# A Minibinder for SdhE, One Side Chain at a Time

Our target was the FAD assembly factor SdhE from Betaproteobacteria: MRWSGVPSERTDDQGRQQQRLRWHCRRALLELDLVFQRFWLKAGDGLGDEDAAALERLLEMEDHDLWELVSGRRETDDPRLKGIVAQLRQA

And this 69-residue minibinder was our starting point: QSEEEMEERRRLMLRGMKLLVRAIRKVRRLGGSSAEVFRLFSAFQAALLSEDSIGAAREMIRFYESVLQ

Predicted starting complex, target first:
């Protein structure tokens, strides 16, 4: 699911609340970018083949689902992803 | 920057991450060196830190696509 979108042009209160929700979604996407920045700086050229394969699978997810995993709001049932998710959470 | 430019940058960086991972895996499967892997990572880091991040992201993507051909 994409996080960014065009703000609603409707009424004063509902328009402001939709704008605020979009602002919070954009903040979550910025936090996800920072997590990946720190992860790549830490992992560098040392990323192993299993972690690379897991990361490739993880990056196929929609941004919203990815943030829920990285932020700790949800757990993955895929044992191949648990390691890379733990590394991203620690980044 | 506009909201559309921020979204485009994010889209390009996510695409770059997918291509980076594939490129690393291909280079390793073909017996490539740690230096080659480091160059792939360095292109991603350069795009991440660039003031012209959209342009740098496009250059990064072209580089990875050439490796993946």
């Amino acid at each position: 699911m994409r996080w960014s979108g065009v703000p609603s042009e409707r009424t004063d209160d509902q328009g402001r609340q939709q704008q605020r929700l979009r602002w919070h979604c954009r903040r979550a996407l910025l936090e996800l970018d920072l997590v990946f920045q720190r992860f790549w700086l830490k992992a560098g050229d040392g990323l192993g083949d299993e972690d690379a394969a897991a990361l490739e699978r993880l990056l196929e997810m929609e941004d919203h689902d990815l943030w829920e995993l990285v932020s700790g709001r949800r757990e993955t049932d895929d044992p191949r992803l648990k390691g890379i998710v733990a590394q991203l959470r620690q980044a | 920057q506009s909201e559309e430019e921020m979204e485009e940058r994010r889209r390009l960086m996510l695409r770059g991450m997918k291509l980076l991972v594939r490129a690393i895996r291909k280079v390793r499967r073909l017996g490539g060196s740690s230096a080659e892997v480091f160059r792939l990572f360095s292109a991603f880091q350069a795009a991440l830190l660039s003031e012209d991040s959209i342009g740098a992201a496009r250059e990064m993507i072209r580089f990875y696509e050439s490796v993946l051909q």

Let's begin with the site. SdhE offered a hydrophobic patch around F36, W40, L55 and L59, bordered by a loop from G44 to G48 and by the acidic residues D33, D49, E56, E60 and D63. The binder laid helix 1 along this surface, while helix 2 met it around the target's W40.

All the structures here were computed rather than measured, as was every verdict on whether binding rose, fell or held steady. Each mutant was made from, and compared with, the best design so far, which I'll call the current lead.

## Helix 1, from position 18 to position 28

Mutant R28→D behaved in the predictions as a compromised binder. The arginine had formed a salt bridge with SdhE's D49 and a hydrogen bond to its L47 backbone. The mutant could not be placed reliably, but an aspartate would plausibly be repelled by that acidic neighbour.

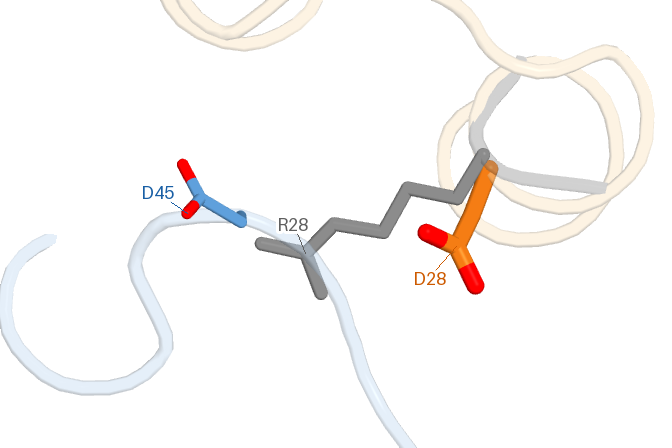
R28→D near target D45, with the old binder laid onto the new pose, the old side chain gray, the new one orange and target residues blue. In every panel, a dashed line is a polar contact in that particular model; a bond that most other predictions lack is treated as absent in the text.

Predicted affinity following V21→F turned out lower. The valine had nestled among the target's W40, A52, L55 and E56. A phenyl ring was probably too large for that space, though we had no dependable structure to check.

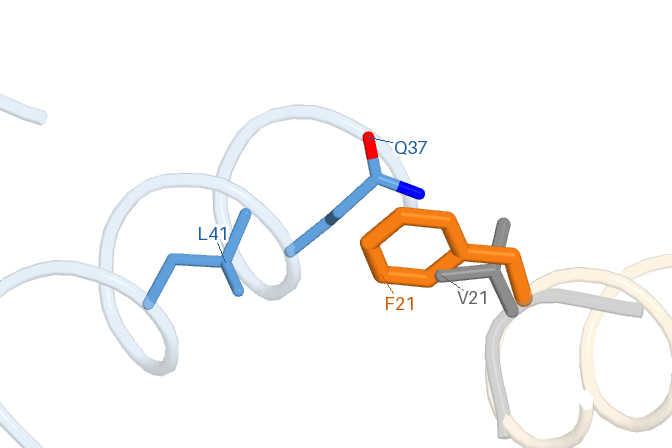
V21→F with target Q37 and L41, the old binder overlaid on the new pose.

Introduced into the binder, R22→N was a setback for modelled binding. The arginine had rested against SdhE's E56 and paired with its charge. The new pose was uncertain, but a short, neutral asparagine could not have kept that salt bridge.

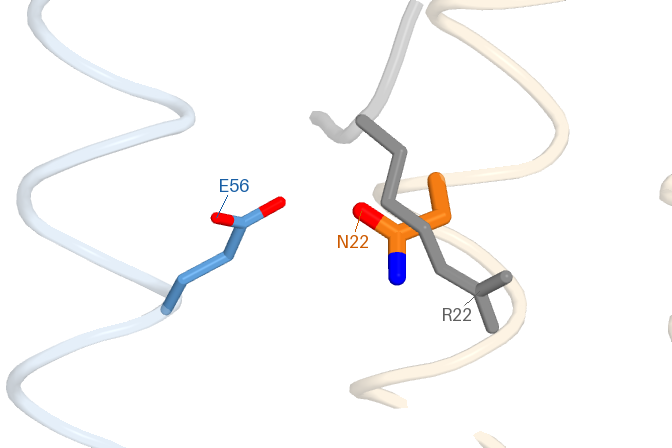
Binder substitution R22→N with target E56.

With R25→K, the binder was predicted to rank below the current lead. The arginine had lain across target A52 and A53 and formed a salt bridge with E56. Lysine gave no trustworthy pose despite keeping the charge, so a positive charge alone was apparently not enough.

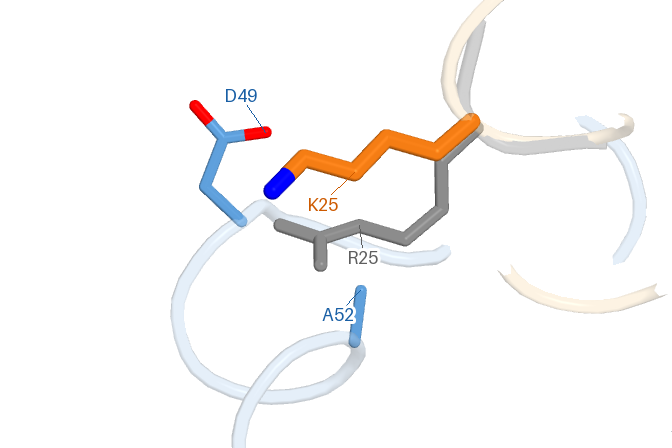
R25→K with target D49 and A52, the old binder overlaid on the new pose.

The computed interaction between SdhE and the R28→E mutant suffered. No clear arrangement replaced the arginine's links to target L47 and D49. Both acids had now fared poorly here, which pointed to their charge more than their length.

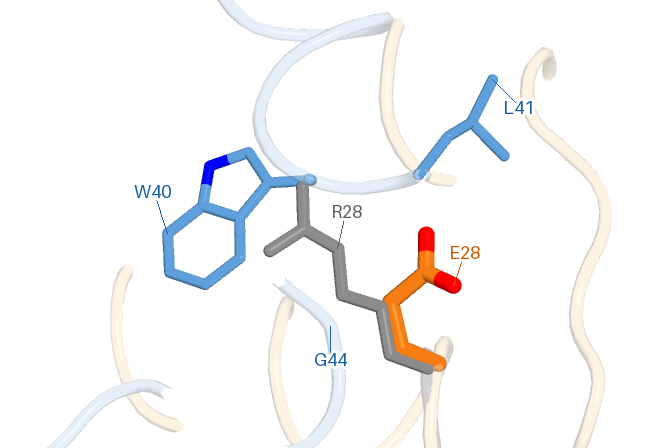
R28→E with target W40, L41 and G44, the old binder overlaid on the new pose.

With K18→E in place, predicted binding was weaker than for the current lead. The lysine had leaned on SdhE's L59 and donated a hydrogen bond to its backbone. The mutant's placement was unresolved, but I suspect it mattered that glutamate offered no such donor and brought negative charge to an acidic surface.

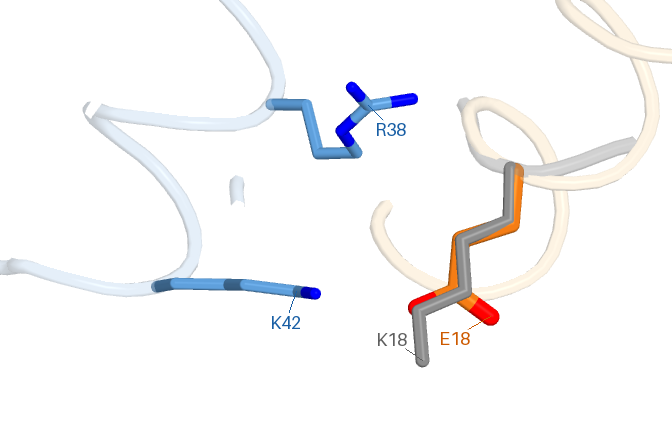
K18→E with target R38 and K42, the old binder overlaid on the new pose.

Mutant R25→W was modelled as a poorer binder. It gave up the salt bridge to target E56 and found no convincing pose. Perhaps the rigid indole could not settle over target A52 and A53 as the flexible arginine had.

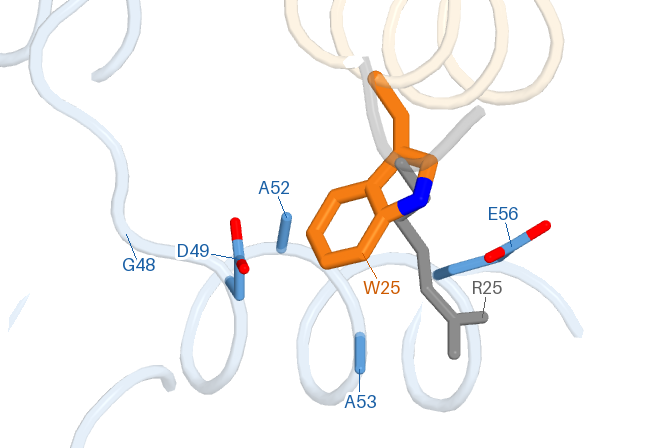
R25→W with target D49, A52, A53 and E56.

After R25→E, computed affinity came out lower. A side chain that had paired with SdhE's E56 now carried the same charge as its former partner. Repulsion was a reasonable guess, although the complex was too uncertain to confirm it.

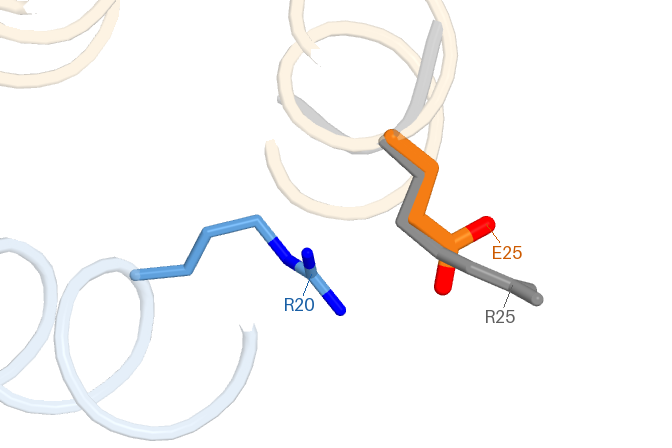
R25→E with target R20, the old binder overlaid on the new pose.

R28→L was a neutral change for predicted binding, and the current lead kept its arginine. Leucine could make neither the hydrogen bond to target L47 nor the salt bridge to D49, and its position was poorly defined. The contacts did not explain this tolerance, but losing a positive charge seemed less costly than acquiring a negative one.

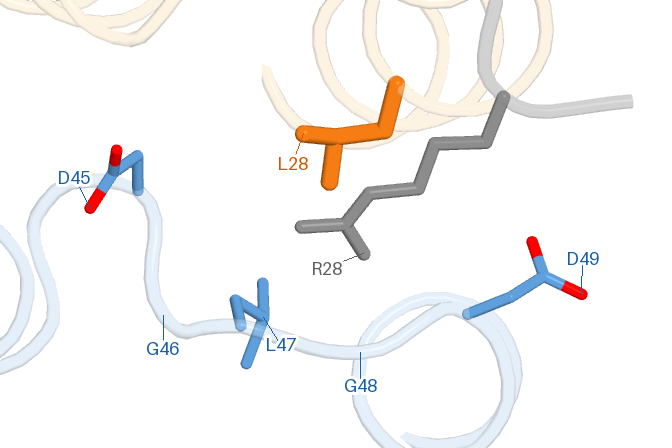
R28→L with target residues D45 through D49.

With L14→N, the binder was expected to rank alongside the current lead, and the substitution was not kept. Leucine had sat against target D63, whereas asparagine only grazed target D33. Presumably neither side chain contributed much.

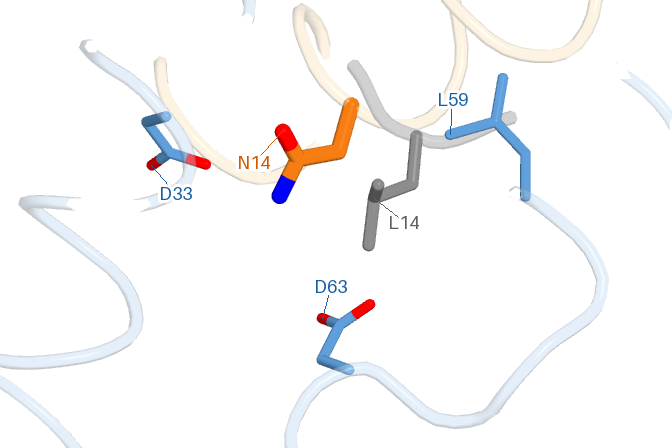
L14→N with target D33, L59 and D63.

The modelled interaction of the R25→H mutant with SdhE suffered. Histidine, shorter and mostly uncharged, was unlikely to reproduce the arginine's reach across target A52 and A53 to E56. With no reliable pose, we could not tell whether its ring offered anything in return.

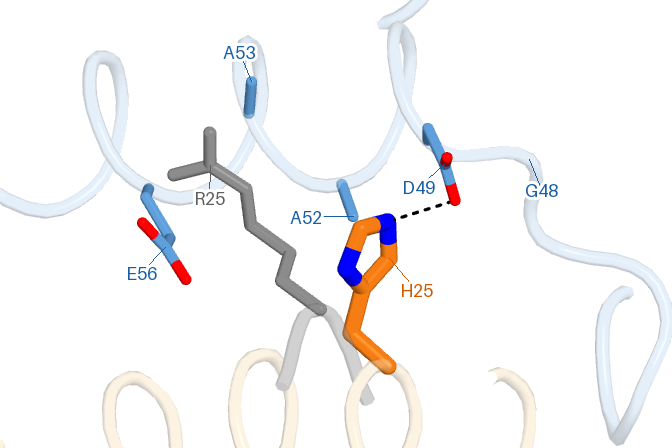
R25→H with target D49, A52, A53 and E56.

## Helix 2 and the surface around SdhE's W40

Now let's cross to helix 2, with the starting design still our current lead. With Q45→I in place, computed binding was weaker. The glutamine had rested on target L41, and the mutant had no well-defined binding mode. That contact alone did not explain why a more hydrophobic residue fared worse.

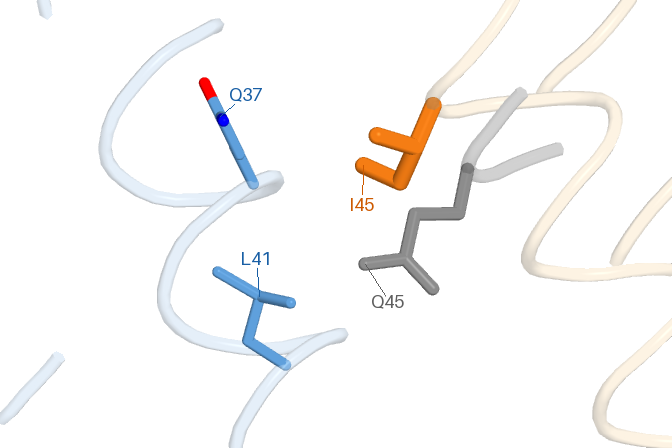
Q45→I with target Q37 and L41.

Mutant F41→I behaved in the predictions as a greatly improved binder and became the current lead. Isoleucine touched the same target residues as phenylalanine had, W40 and G44, so the differences lay elsewhere. Binder M17 reached target D33, binder R25 gained a salt bridge to D49, and binder S34 hydrogen-bonded to D45. Meanwhile, binder R28 lost its bridge to target D49, and binder F44 left W40. My reading is that the smaller side chain let the helices seat more comfortably.

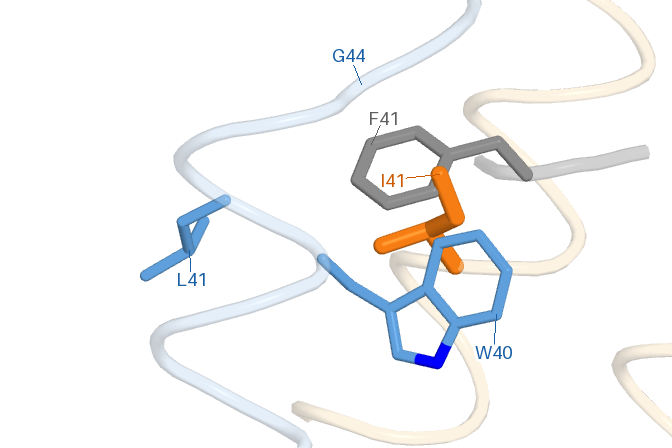
F41→I with target W40, L41 and G44.

Predicted affinity following F38→T turned out higher, and this substitution was carried forward too. In the current lead, the phenylalanine had lain against target G44, while threonine made no lasting contact. The binder shifted, bringing its R10, M17 and I41 against target D33, W40 and G46, respectively, as its E3 and M6 let go of target R22 and R26. The benefit may have been indirect, with removal of a bulky ring allowing a different fit.

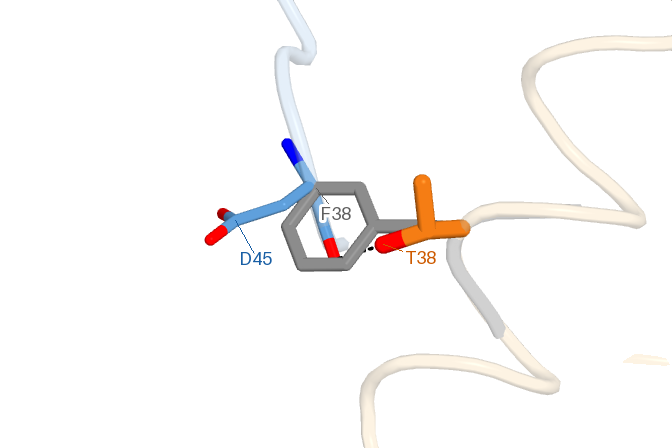
F38→T with target D45, the old binder overlaid on the new pose.

## Helix 1 along the hydrophobic patch and its acidic rim

Introduced next, L14→R was an improvement for modelled binding and joined the current lead. By then the leucine had no persistent partner. Arginine lay against SdhE's D63, formed a salt bridge with it, and hydrogen-bonded to the backbone of L59 and M61. Its length and charge probably supplied what asparagine had lacked.

The binder also moved again, giving up the packing gained with F38→T. Its E3 and R9 formed salt bridges with target R22 and D33, respectively, and its M6 returned to target R26.

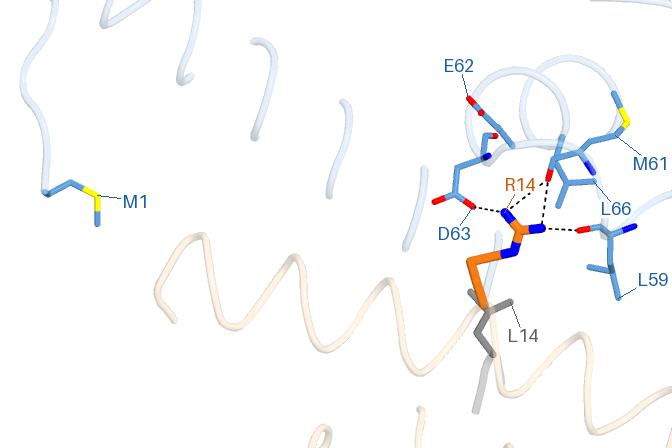
L14→R with target L59, M61, E62 and D63.

With M17→L, the binder was predicted to rank below the current lead, so methionine stayed. Both side chains touched target F36 and L59, but leucine traded D33 for W40. Binder R22 gained packing against target E56, while binder F44 and L48 lost touch with target Q37 and L34. The unbranched methionine may have been better at letting both helices lie against SdhE together.

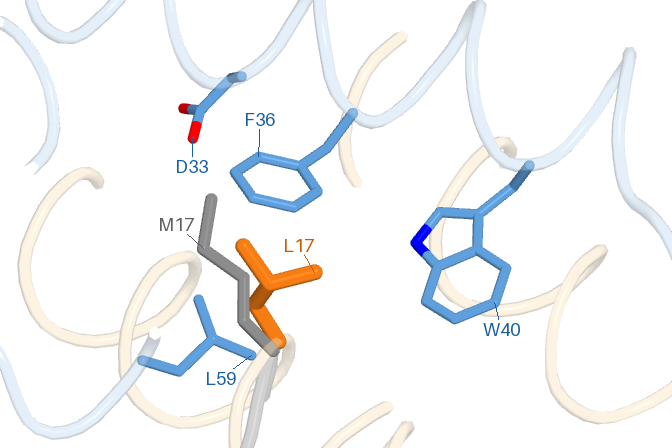
M17→L with target D33, F36, W40 and L59.

The computed interaction between SdhE and the R25→L mutant benefited, making it the current lead. Leucine kept the contact with target A52 but gave up A53 and the salt bridges to D49 and E56. Around it, binder I24 and R28 settled against target L47 and G46, and binder R29 took over the pairing with D49. Binder R9 and V21 lost their contacts with target D33 and E56.

Why leucine, after lysine, tryptophan, glutamate and histidine? A compact aliphatic group plausibly suited the small target alanine and let its neighbours close in. Remember, though, that those other substitutions were made in the starting design, so the background may also have mattered.

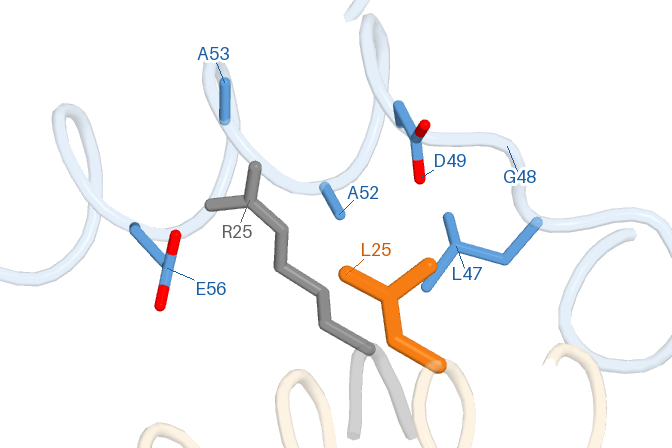
R25→L with target L47, D49, A52 and E56.

With L20→K in place, predicted binding was far weaker than for the current lead. The leucine had pressed against SdhE's W40, and the mutant yielded no credible pose. The likely cost was burying a charge in the hydrophobic centre of the interface.

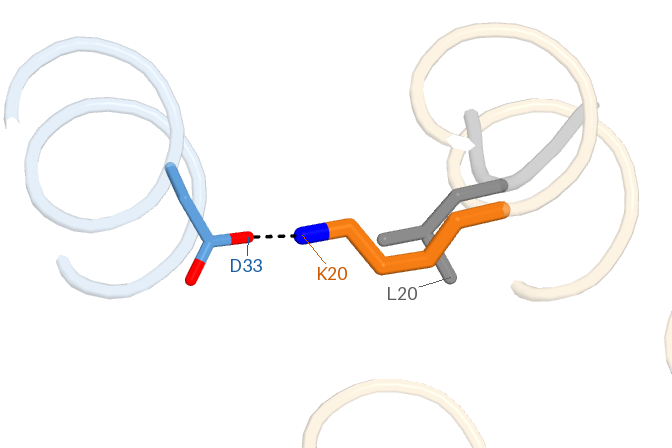
L20→K with target D33, the old binder overlaid on the new pose.

## The whole interface

The best design overall carried L14→R + R25→L + F38→T + F41→I. It ranked far above the start in predicted binding, and its interface was modelled with confidence.

Here is its sequence: QSEEEMEERRRLMRRGMKLLVRAILKVRRLGGSSAEVTRLISAFQAALLSEDSIGAAREMIRFYESVLQ

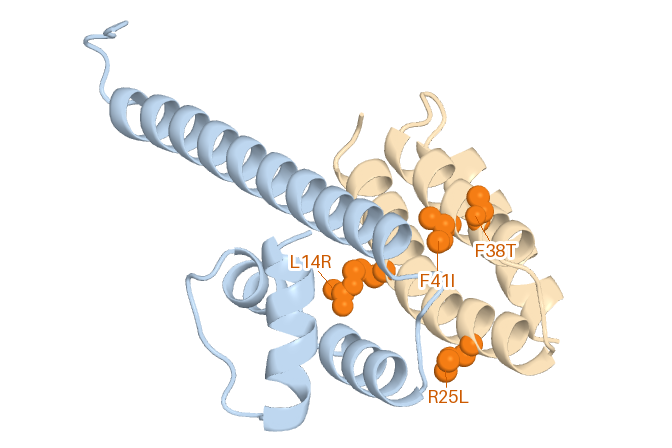
The final complex, with SdhE pale blue, the binder pale orange and the side chains of L14→R + R25→L + F38→T + F41→I as orange spheres.

So what did SdhE want from a binder? At the centre, the predictions favored hydrophobic side chains around the target's W40, supplied by binder L20, V21, I24, I41 and F44, with a flexible M17 beside them. Bulk was no advantage in itself: isoleucine was preferred to phenylalanine at binder position 41, as were threonine at 38 and valine at 21. In the final background, leucine at 25 suited the target's A52.

Around the rim, they favored positive charges and hydrogen-bond donors. Binder R10 and R14 paired with target D63, binder K18 with E60, and binder R29 with D49. The binder's R14 and R28 also held the target's backbone, and its Q45 hydrogen-bonded to target Q37.

And they argued against acids at binder positions 18, 25 and 28, rings at 21 and 25, leucine at 17, asparagine at 22, lysine at 25, isoleucine at 45 and, above all, a charged lysine at 20, where the binder met SdhE's W40.